Engineer: A lone tyrosine stands among the acidic, polar and aliphatic side chains of a mostly helical site on TnpV, an Enterococcus protein. That protein is our target, and the binder is a nanobody.

Target sequence: MNSQSIQLSNQKKYDQPLQDYGVIAKEYLKEKYLIQYTTLLTEGTLMEYLHELQTEAINQEMLLEEEMLQERSYPKTENPLVIEAHLKVIQSLAREQVITDLQIQIDNL

Starting nanobody: EVQLVESGGGLVQPGGSLRLSCAASGFSFSLYQMSWVRQAPGKGLEWVAVINPSGSSTDYVDSVKGRFTISRDNAKKSLYLQMNSLRAEDTAVYYCARLFLTGGSKRGLRGAVRGQGTLVTVSS

The two are predicted to dock like this:
Amino acid sequence: MNSQSIQLSNQKKYDQPLQDYGVIAKEYLKEKYLIQYTTLLTEGTLMEYLHELQTEAINQEMLLEEEMLQERSYPKTENPLVIEAHLKVIQSLAREQVITDLQIQIDNL
Amino acid sequence: EVQLVESGGGLVQPGGSLRLSCAASGFSFSLYQMSWVRQAPGKGLEWVAVINPSGSSTDYVDSVKGRFTISRDNAKKSLYLQMNSLRAEDTAVYYCARLFLTGGSKRGLRGAVRGQGTLVTVSS
Repeated sequence: MNSQSIQLSNQKKYDQPLQDYGVIAKEYLKEKYLIQYTTLLTEGTLMEYLHELQTEAINQEMLLEEEMLQERSYPKTENPLVIEAHLKVIQSLAREQVITDLQIQIDNL
Repeated sequence: EVQLVESGGGLVQPGGSLRLSCAASGFSFSLYQMSWVRQAPGKGLEWVAVINPSGSSTDYVDSVKGRFTISRDNAKKSLYLQMNSLRAEDTAVYYCARLFLTGGSKRGLRGAVRGQGTLVTVSS
């Protein structure tokens, strides 16, 4: 592994900004459990944990969407607008469940 | 990278005992619910037991209550399952699993990270 690759890996591990689900998890932890938030920050483990949550939330959303596509009544049409609307509903429902699951995970700390 | 390595399985007679261990690495072990799941020959995965991050709360599938005890040692990043009064129907591959974003579902297994498993055979 060359020097450039090693440096980018290290930056990704420690310096990468949180996105989407990671930000949601951070704000929930900070708002509801300030003492736990501060403890993780002081111990130097907060960002590693939040990045773990972010990654797993993305994976869970994908798995939920796949499951919901198999279980929900699919429109009996080939109209692309109806199909797109159906997919957006599934994405929205999966996202709502993942946000709820993130909150439950944090509540159980 | 996340790793879970199970050990302690083997062949045991009905009524016997085994203690399973799971070594965890690559994640913030002390901050996650952990579980044991099992897969009997020709069957799907079955949730067996769960333990919260601190180890203060546990739960079990009805068929193992009173016989199995889940525990954890956060300092050693290890999860355990003490199995007593083993029965033929406990024969399965047992997996250590990190539960995440399952919402406490009784299935608890969607996207769960788990190891390669350890075989428990209960046979006379």

How do they meet?

Analyst: Every structure and outcome here is computed, and none is confirmed by experiment. Numbering runs sequentially along each chain, without an antibody scheme. In the binder's CDR1 loop, Leu31 and Tyr32 rest on target Tyr49, while Ser28 and Tyr32 hydrogen-bond to target Glu52. In CDR3, Phe100 lies against the helices, and Arg98 and Arg110 pair with target Glu56 and Glu67. Each swap is compared with the template, the best design so far.

Engineer: True or false: L31H would outperform the starting template.

Analyst: False, it is predicted to bind far worse. Binder Leu31 nestles against target Leu40, Tyr49 and Leu109, and its backbone bonds to target Gln105. Histidine yields no reliable pose, suggesting that a polar ring fits this greasy patch poorly.

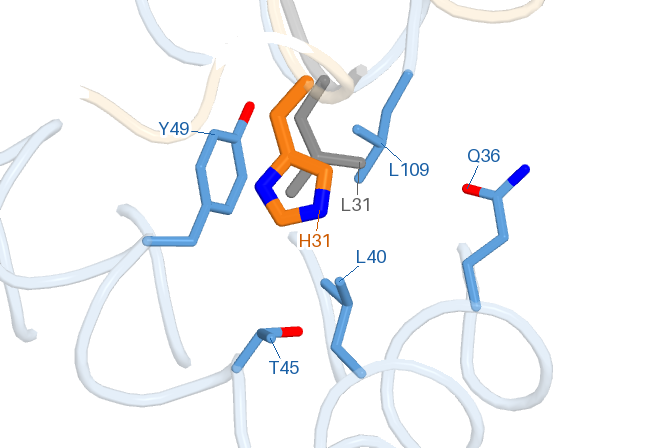
L31H, with the old side chain gray, the new one orange, and target residues including Leu40, Tyr49 and Leu109 blue. Dashes in these pictures mark polar contacts in a single prediction; some don't hold up in repeat predictions, and the text doesn't count them.

Engineer: I'm deciding whether to order L101H. Does it bind better or worse?

Analyst: Neither, the prediction is about the same. In CDR3, leucine only grazes target Asp101, whereas histidine contacts target Asp101, Ile104 and Gln105. But binder Leu31 and Arg110 lose backbone hydrogen bonds, so gains and losses may cancel.

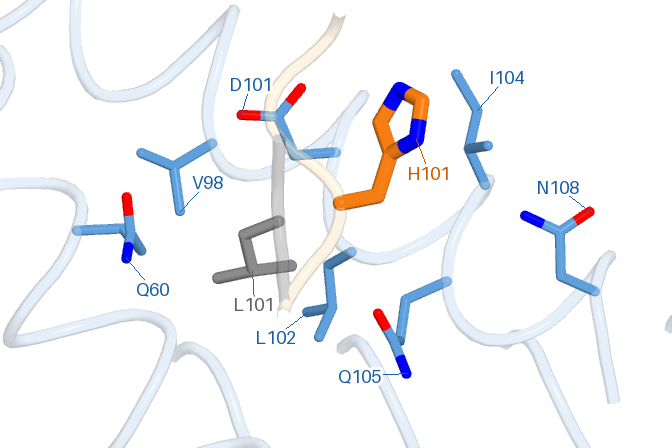
L101H near target Asp101, Ile104 and Gln105.

Engineer: Suppose L31D were introduced. What would happen to binding?

Analyst: It is expected to weaken sharply. Leucine's nonpolar contacts give way to an uncertain pose. Aspartate is shorter and charged, and burying it there is probably costly.

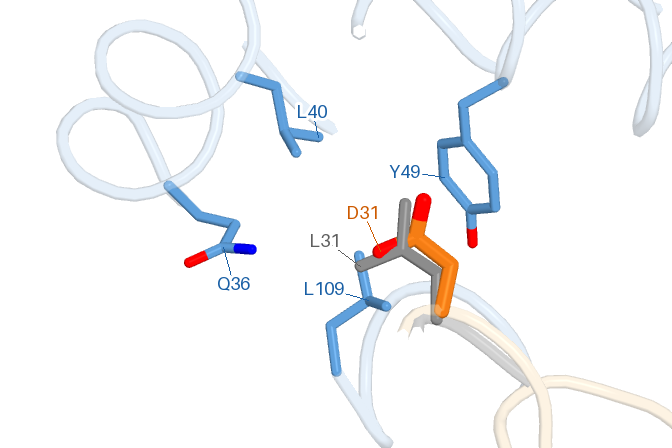
L31D laid onto the earlier pose, near target Leu40, Tyr49 and Leu109.

Engineer: True or false: G103N would beat the template.

Analyst: False, the two are predicted to tie. Gly103 in CDR3 bonds through its backbone to target Asp101, while asparagine holds no lasting contact. That bond seems dispensable.

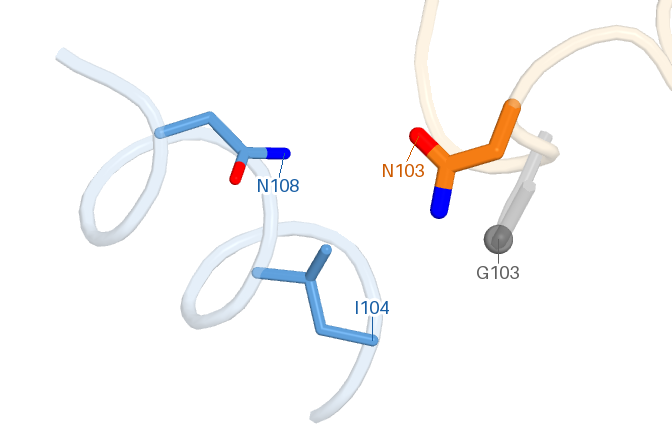
G103N, with the old binder laid onto the new pose, near target Ile104 and Asn108.

Engineer: If I order S28D, should I expect better or worse binding?

Analyst: Far worse, by the prediction. Binder Ser28 bonds to target Glu52 through both backbone and side chain, and the aspartate variant has no dependable pose. An acid presumably cannot replace a small hydroxyl donor beside a glutamate.

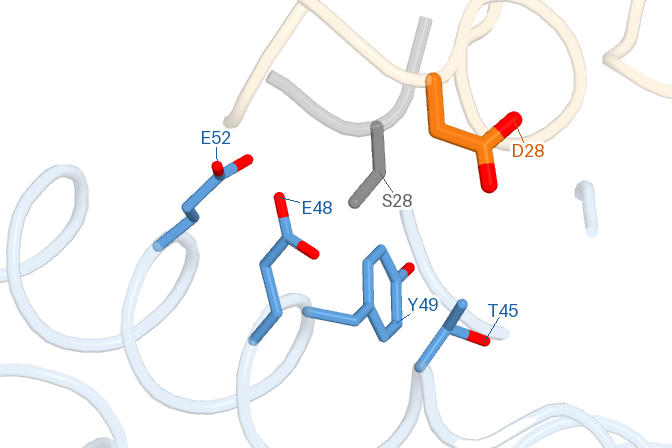
S28D near target Glu48, Tyr49 and Glu52.

Engineer: What would happen with G103Y?

Analyst: Modelled binding weakens. The backbone bond to target Asp101 goes, tyrosine finds no stable partner, and binder Arg110 loses its backbone bond to target Gln60. Since asparagine is tolerated, the extra bulk may disturb the loop.

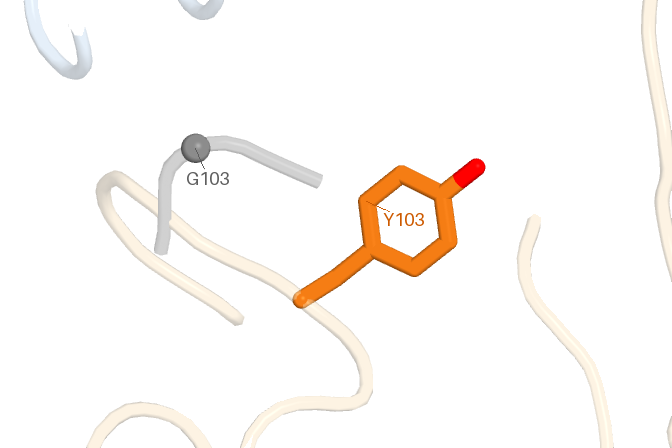
G103Y, with the old binder laid onto the new pose and no target residue close enough to draw.

Engineer: True or false: G111I would outperform the template.

Analyst: True, it is predicted to bind better, and it becomes the template. Gly111 in CDR3 brushes target Gln60 and Leu63, yet isoleucine makes no consistent contact, so the benefit looks indirect. A branched residue may restrict the loop's shape. Binder Leu101 and Thr102 gain hydrogen bonds to target Gln105 and Asp101 respectively, while binder Leu31 and Arg110 give up backbone bonds.

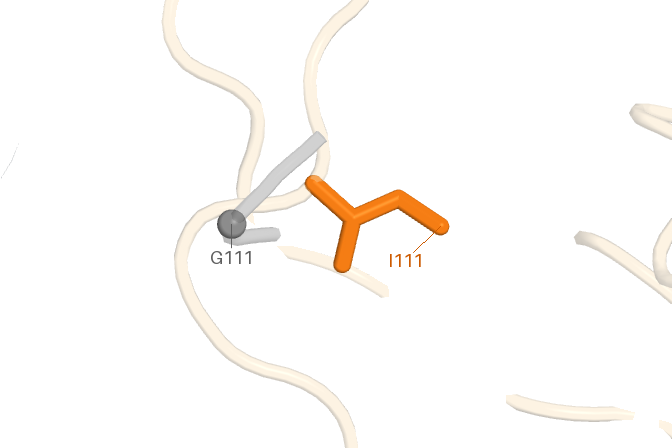
G111I, with the old binder laid onto the new pose and no target residue close enough to draw.

Engineer: I'm considering Q33W on that template. Better or worse?

Analyst: Neither, computed binding is about level, so it is not kept. Gln33 in CDR1 hardly reaches target Asn108, while tryptophan leans on it and bonds to its backbone. The added contacts bring no evident benefit.

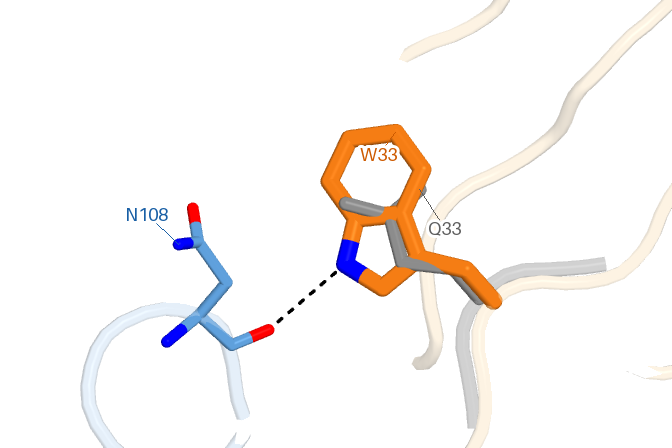
Q33W beside target Asn108.

Engineer: Suppose T102N were introduced. How would binding respond?

Analyst: It is predicted to weaken. Binder Thr102 hydrogen-bonds to target Asp101, whereas asparagine merely rests against target Asp101 and Ile104. The pose shifts, and binder Phe100 leaves target Asp101 and Gln105. The hydroxyl may help hold CDR3 in register.

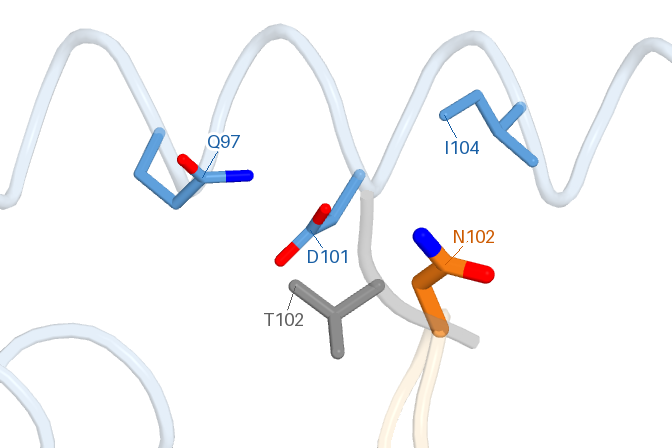
T102N near target Gln97, Asp101 and Ile104.

Engineer: True or false: L31I would bind better than the template.

Analyst: False, it falls far behind in the prediction. Isoleucine keeps target Leu40 and Tyr49 but trades Leu109 for Thr45 and Glu48, and binder Ser28 loses its bonds to target Glu52. Taken with histidine and aspartate, this suggests the patch needs leucine's shape as well as its hydrophobicity.

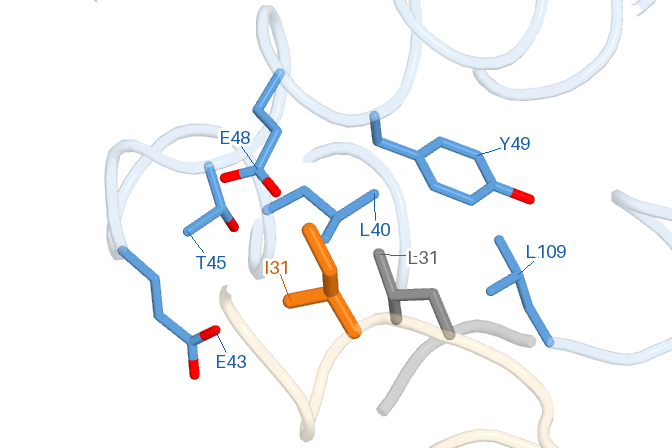
L31I among target Leu40, Thr45, Glu48, Tyr49 and Leu109.

Engineer: Would ordering F100L get me a better or worse binder?

Analyst: A much worse one, as modelled. Binder Phe100 spans target Glu56, Gln60, Asp101 and Gln105, and leucine retains only Gln60. It probably lacks the broad surface needed to bridge them.

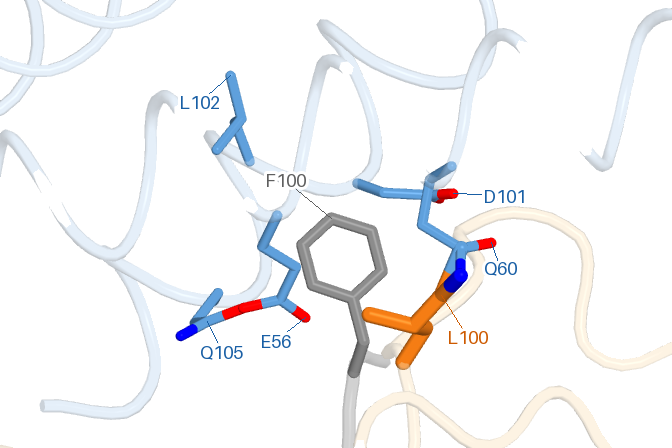
F100L among target Glu56, Gln60, Asp101 and Gln105.

Engineer: What would R110Y do to binding?

Analyst: A large drop is expected. Binder Arg110 hydrogen-bonds to target Gln60 and forms a salt bridge with target Glu67. Tyrosine only lies against target Gln60 and Leu63, which apparently cannot repay the lost charge pairing.

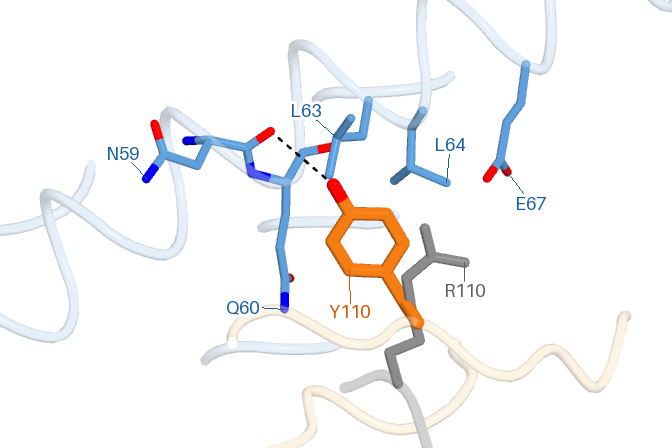
R110Y near target Gln60, Leu63 and Glu67.

Engineer: True or false: F100N would outperform the template.

Analyst: False, predicted binding is far weaker. Of phenylalanine's partners, asparagine keeps just target Glu56, and neighbouring binder Leu101 changes partners. A small polar group seems no better than leucine at replacing the ring.

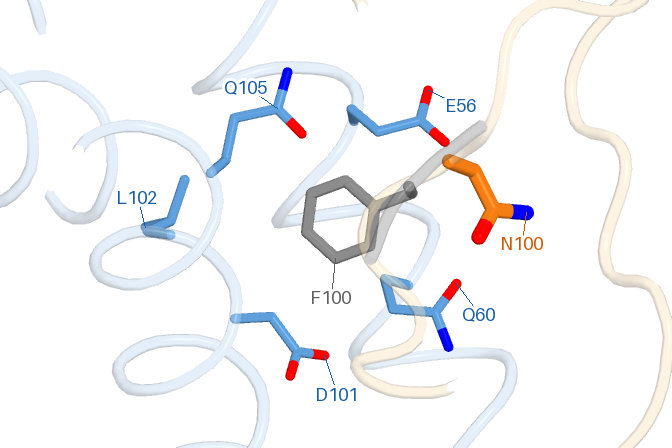
F100N among target Glu56, Gln60, Asp101 and Gln105.

Engineer: I'm weighing an order for L99Y. Better or worse?

Analyst: Far worse in the prediction. Both residues at this CDR3 position only skim target Gln105, so direct contacts don't explain it. The loop may be disturbed, since binder Phe100 parts from target Gln105 and binder Thr102 loses its bond to target Asp101.

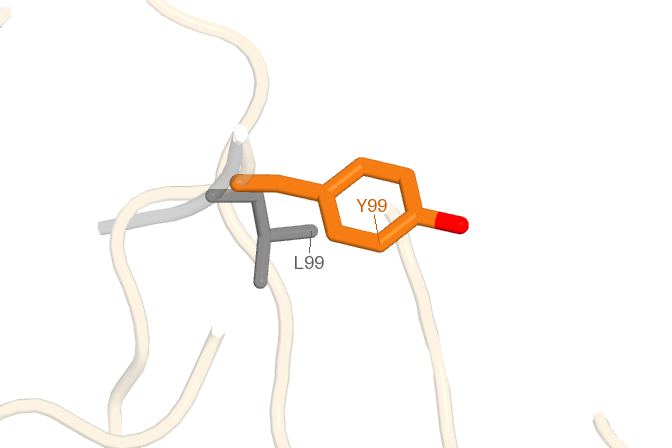
L99Y, with no target residue close enough to draw.

Engineer: Suppose the swap were Q33Y. What then?

Analyst: Binding is expected to weaken. Tyrosine settles against target Asn108, which binder Gln33 scarcely reaches, and the contacts offer no reason for the decline. Neither aromatic tried here helps.

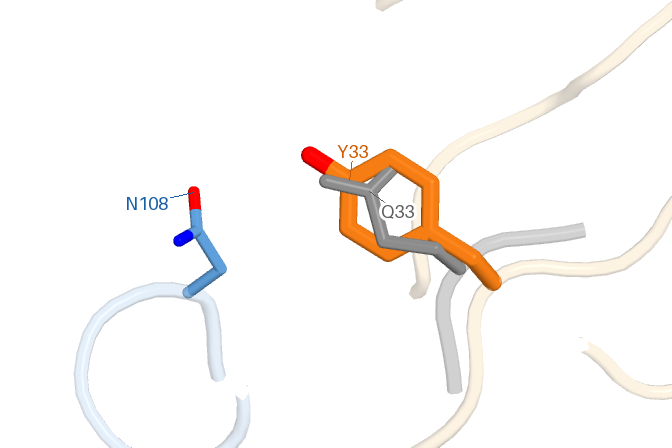
Q33Y beside target Asn108.

Engineer: True or false: A112R would beat the template.

Analyst: False, it is predicted to trail by a wide margin. Ala112 in CDR3 just brushes target Glu56, and arginine forms a salt bridge with it. However, binder Leu101, Thr102 and Arg110 all lose hydrogen bonds, so accommodating the long side chain may cost more than the bridge returns.

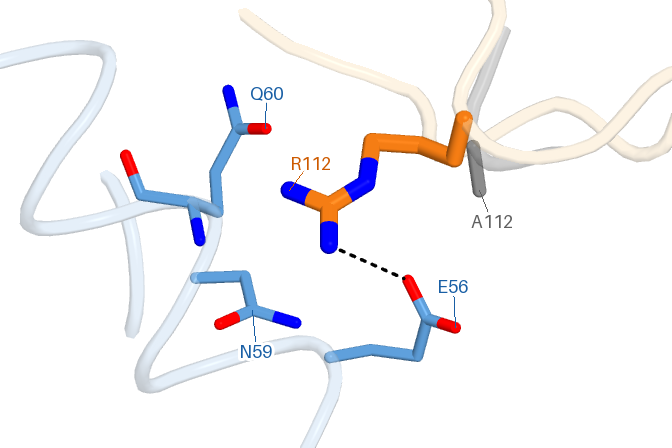
A112R near target Glu56, Asn59 and Gln60.

Engineer: If I order S28Y, does binding rise or fall?

Analyst: It falls steeply in the prediction. Serine's bonds to target Glu52 give way to a pose too uncertain to interpret. Tyrosine has a hydroxyl too, but probably holds it too far out on too bulky a ring.

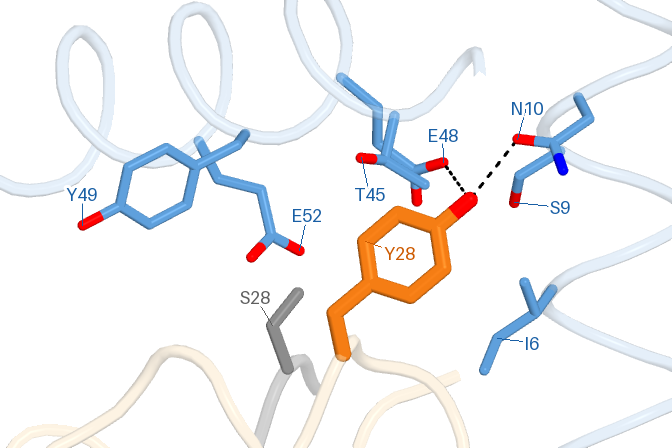
S28Y near target Glu48, Tyr49 and Glu52.

Engineer: Suppose F100W were introduced. What would happen?

Analyst: Binding is predicted to improve, and this swap joins G111I in the template. Tryptophan keeps target Glu56, Gln60, Asp101 and Gln105, adds Ala57 and Leu102, and hydrogen-bonds to Asp101. Binder Ala112 also settles onto target Glu56. A larger ring with an NH donor seems to suit this spot, consistent with the losses from smaller leucine and asparagine.

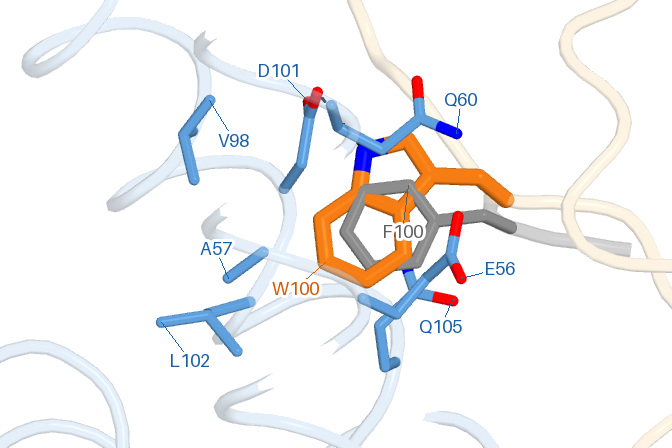
F100W among target Glu56, Ala57, Gln60, Asp101, Leu102 and Gln105.

Engineer: True or false: S28E would outperform that template.

Analyst: False, modelled binding is worse. Glutamate exchanges serine's bonds to target Glu52 for a backbone bond to target Glu48, whose like charge sits close by. Binder Tyr32 also loses target Glu52. Every trial here points toward a small, neutral donor.

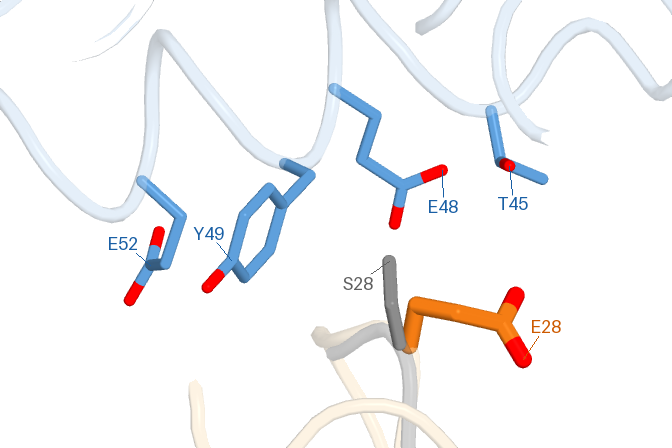
S28E near target Glu48, Tyr49 and Glu52.

Engineer: Which design comes out best overall?

Analyst: The one carrying G111I and F100W, predicted to bind far better than the start, with a confidently modelled interface.

Its sequence: EVQLVESGGGLVQPGGSLRLSCAASGFSFSLYQMSWVRQAPGKGLEWVAVINPSGSSTDYVDSVKGRFTISRDNAKKSLYLQMNSLRAEDTAVYYCARLWLTGGSKRGLRIAVRGQGTLVTVSS

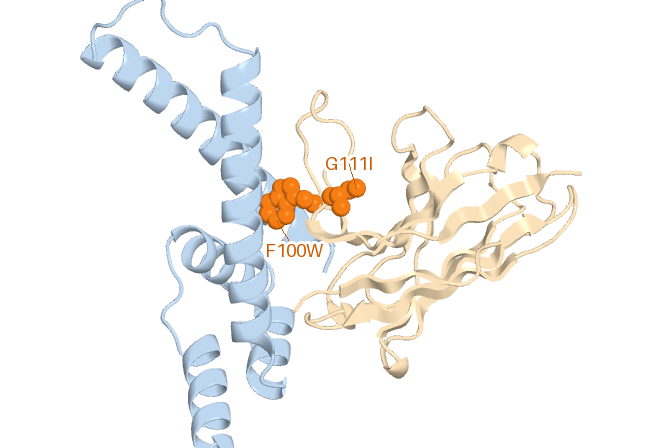
The whole final complex, with the target pale blue, the binder pale orange, and the G111I and F100W side chains as orange spheres.

Engineer: What does this target want from a binder?

Analyst: In CDR1, the predictions favor a small hydroxyl at Ser28 for target Glu52, leucine's shape at position 31 for target Leu40, Tyr49 and Leu109, and the retained Tyr32 against target Tyr49 and Glu52.

In CDR3, they favor a broad aromatic at position 100, with tryptophan the best tried, a hydroxyl at Thr102 for target Asp101, and a positive charge at Arg110 for target Glu67. Isoleucine at 111 appears to help indirectly. In the best design, binder Leu101 also covers target Ile104, Gln105 and Asn108, and binder Arg107 pairs with target Glu67 and Glu71.

On the binder, they argue against acids or bulk at 28, polar or beta-branched residues at 31, smaller side chains at 100, tyrosine at 33, 99, 103 or 110, and arginine at 112. A new contact, even a salt bridge, is worth weighing against whatever the rest of the loop gives up.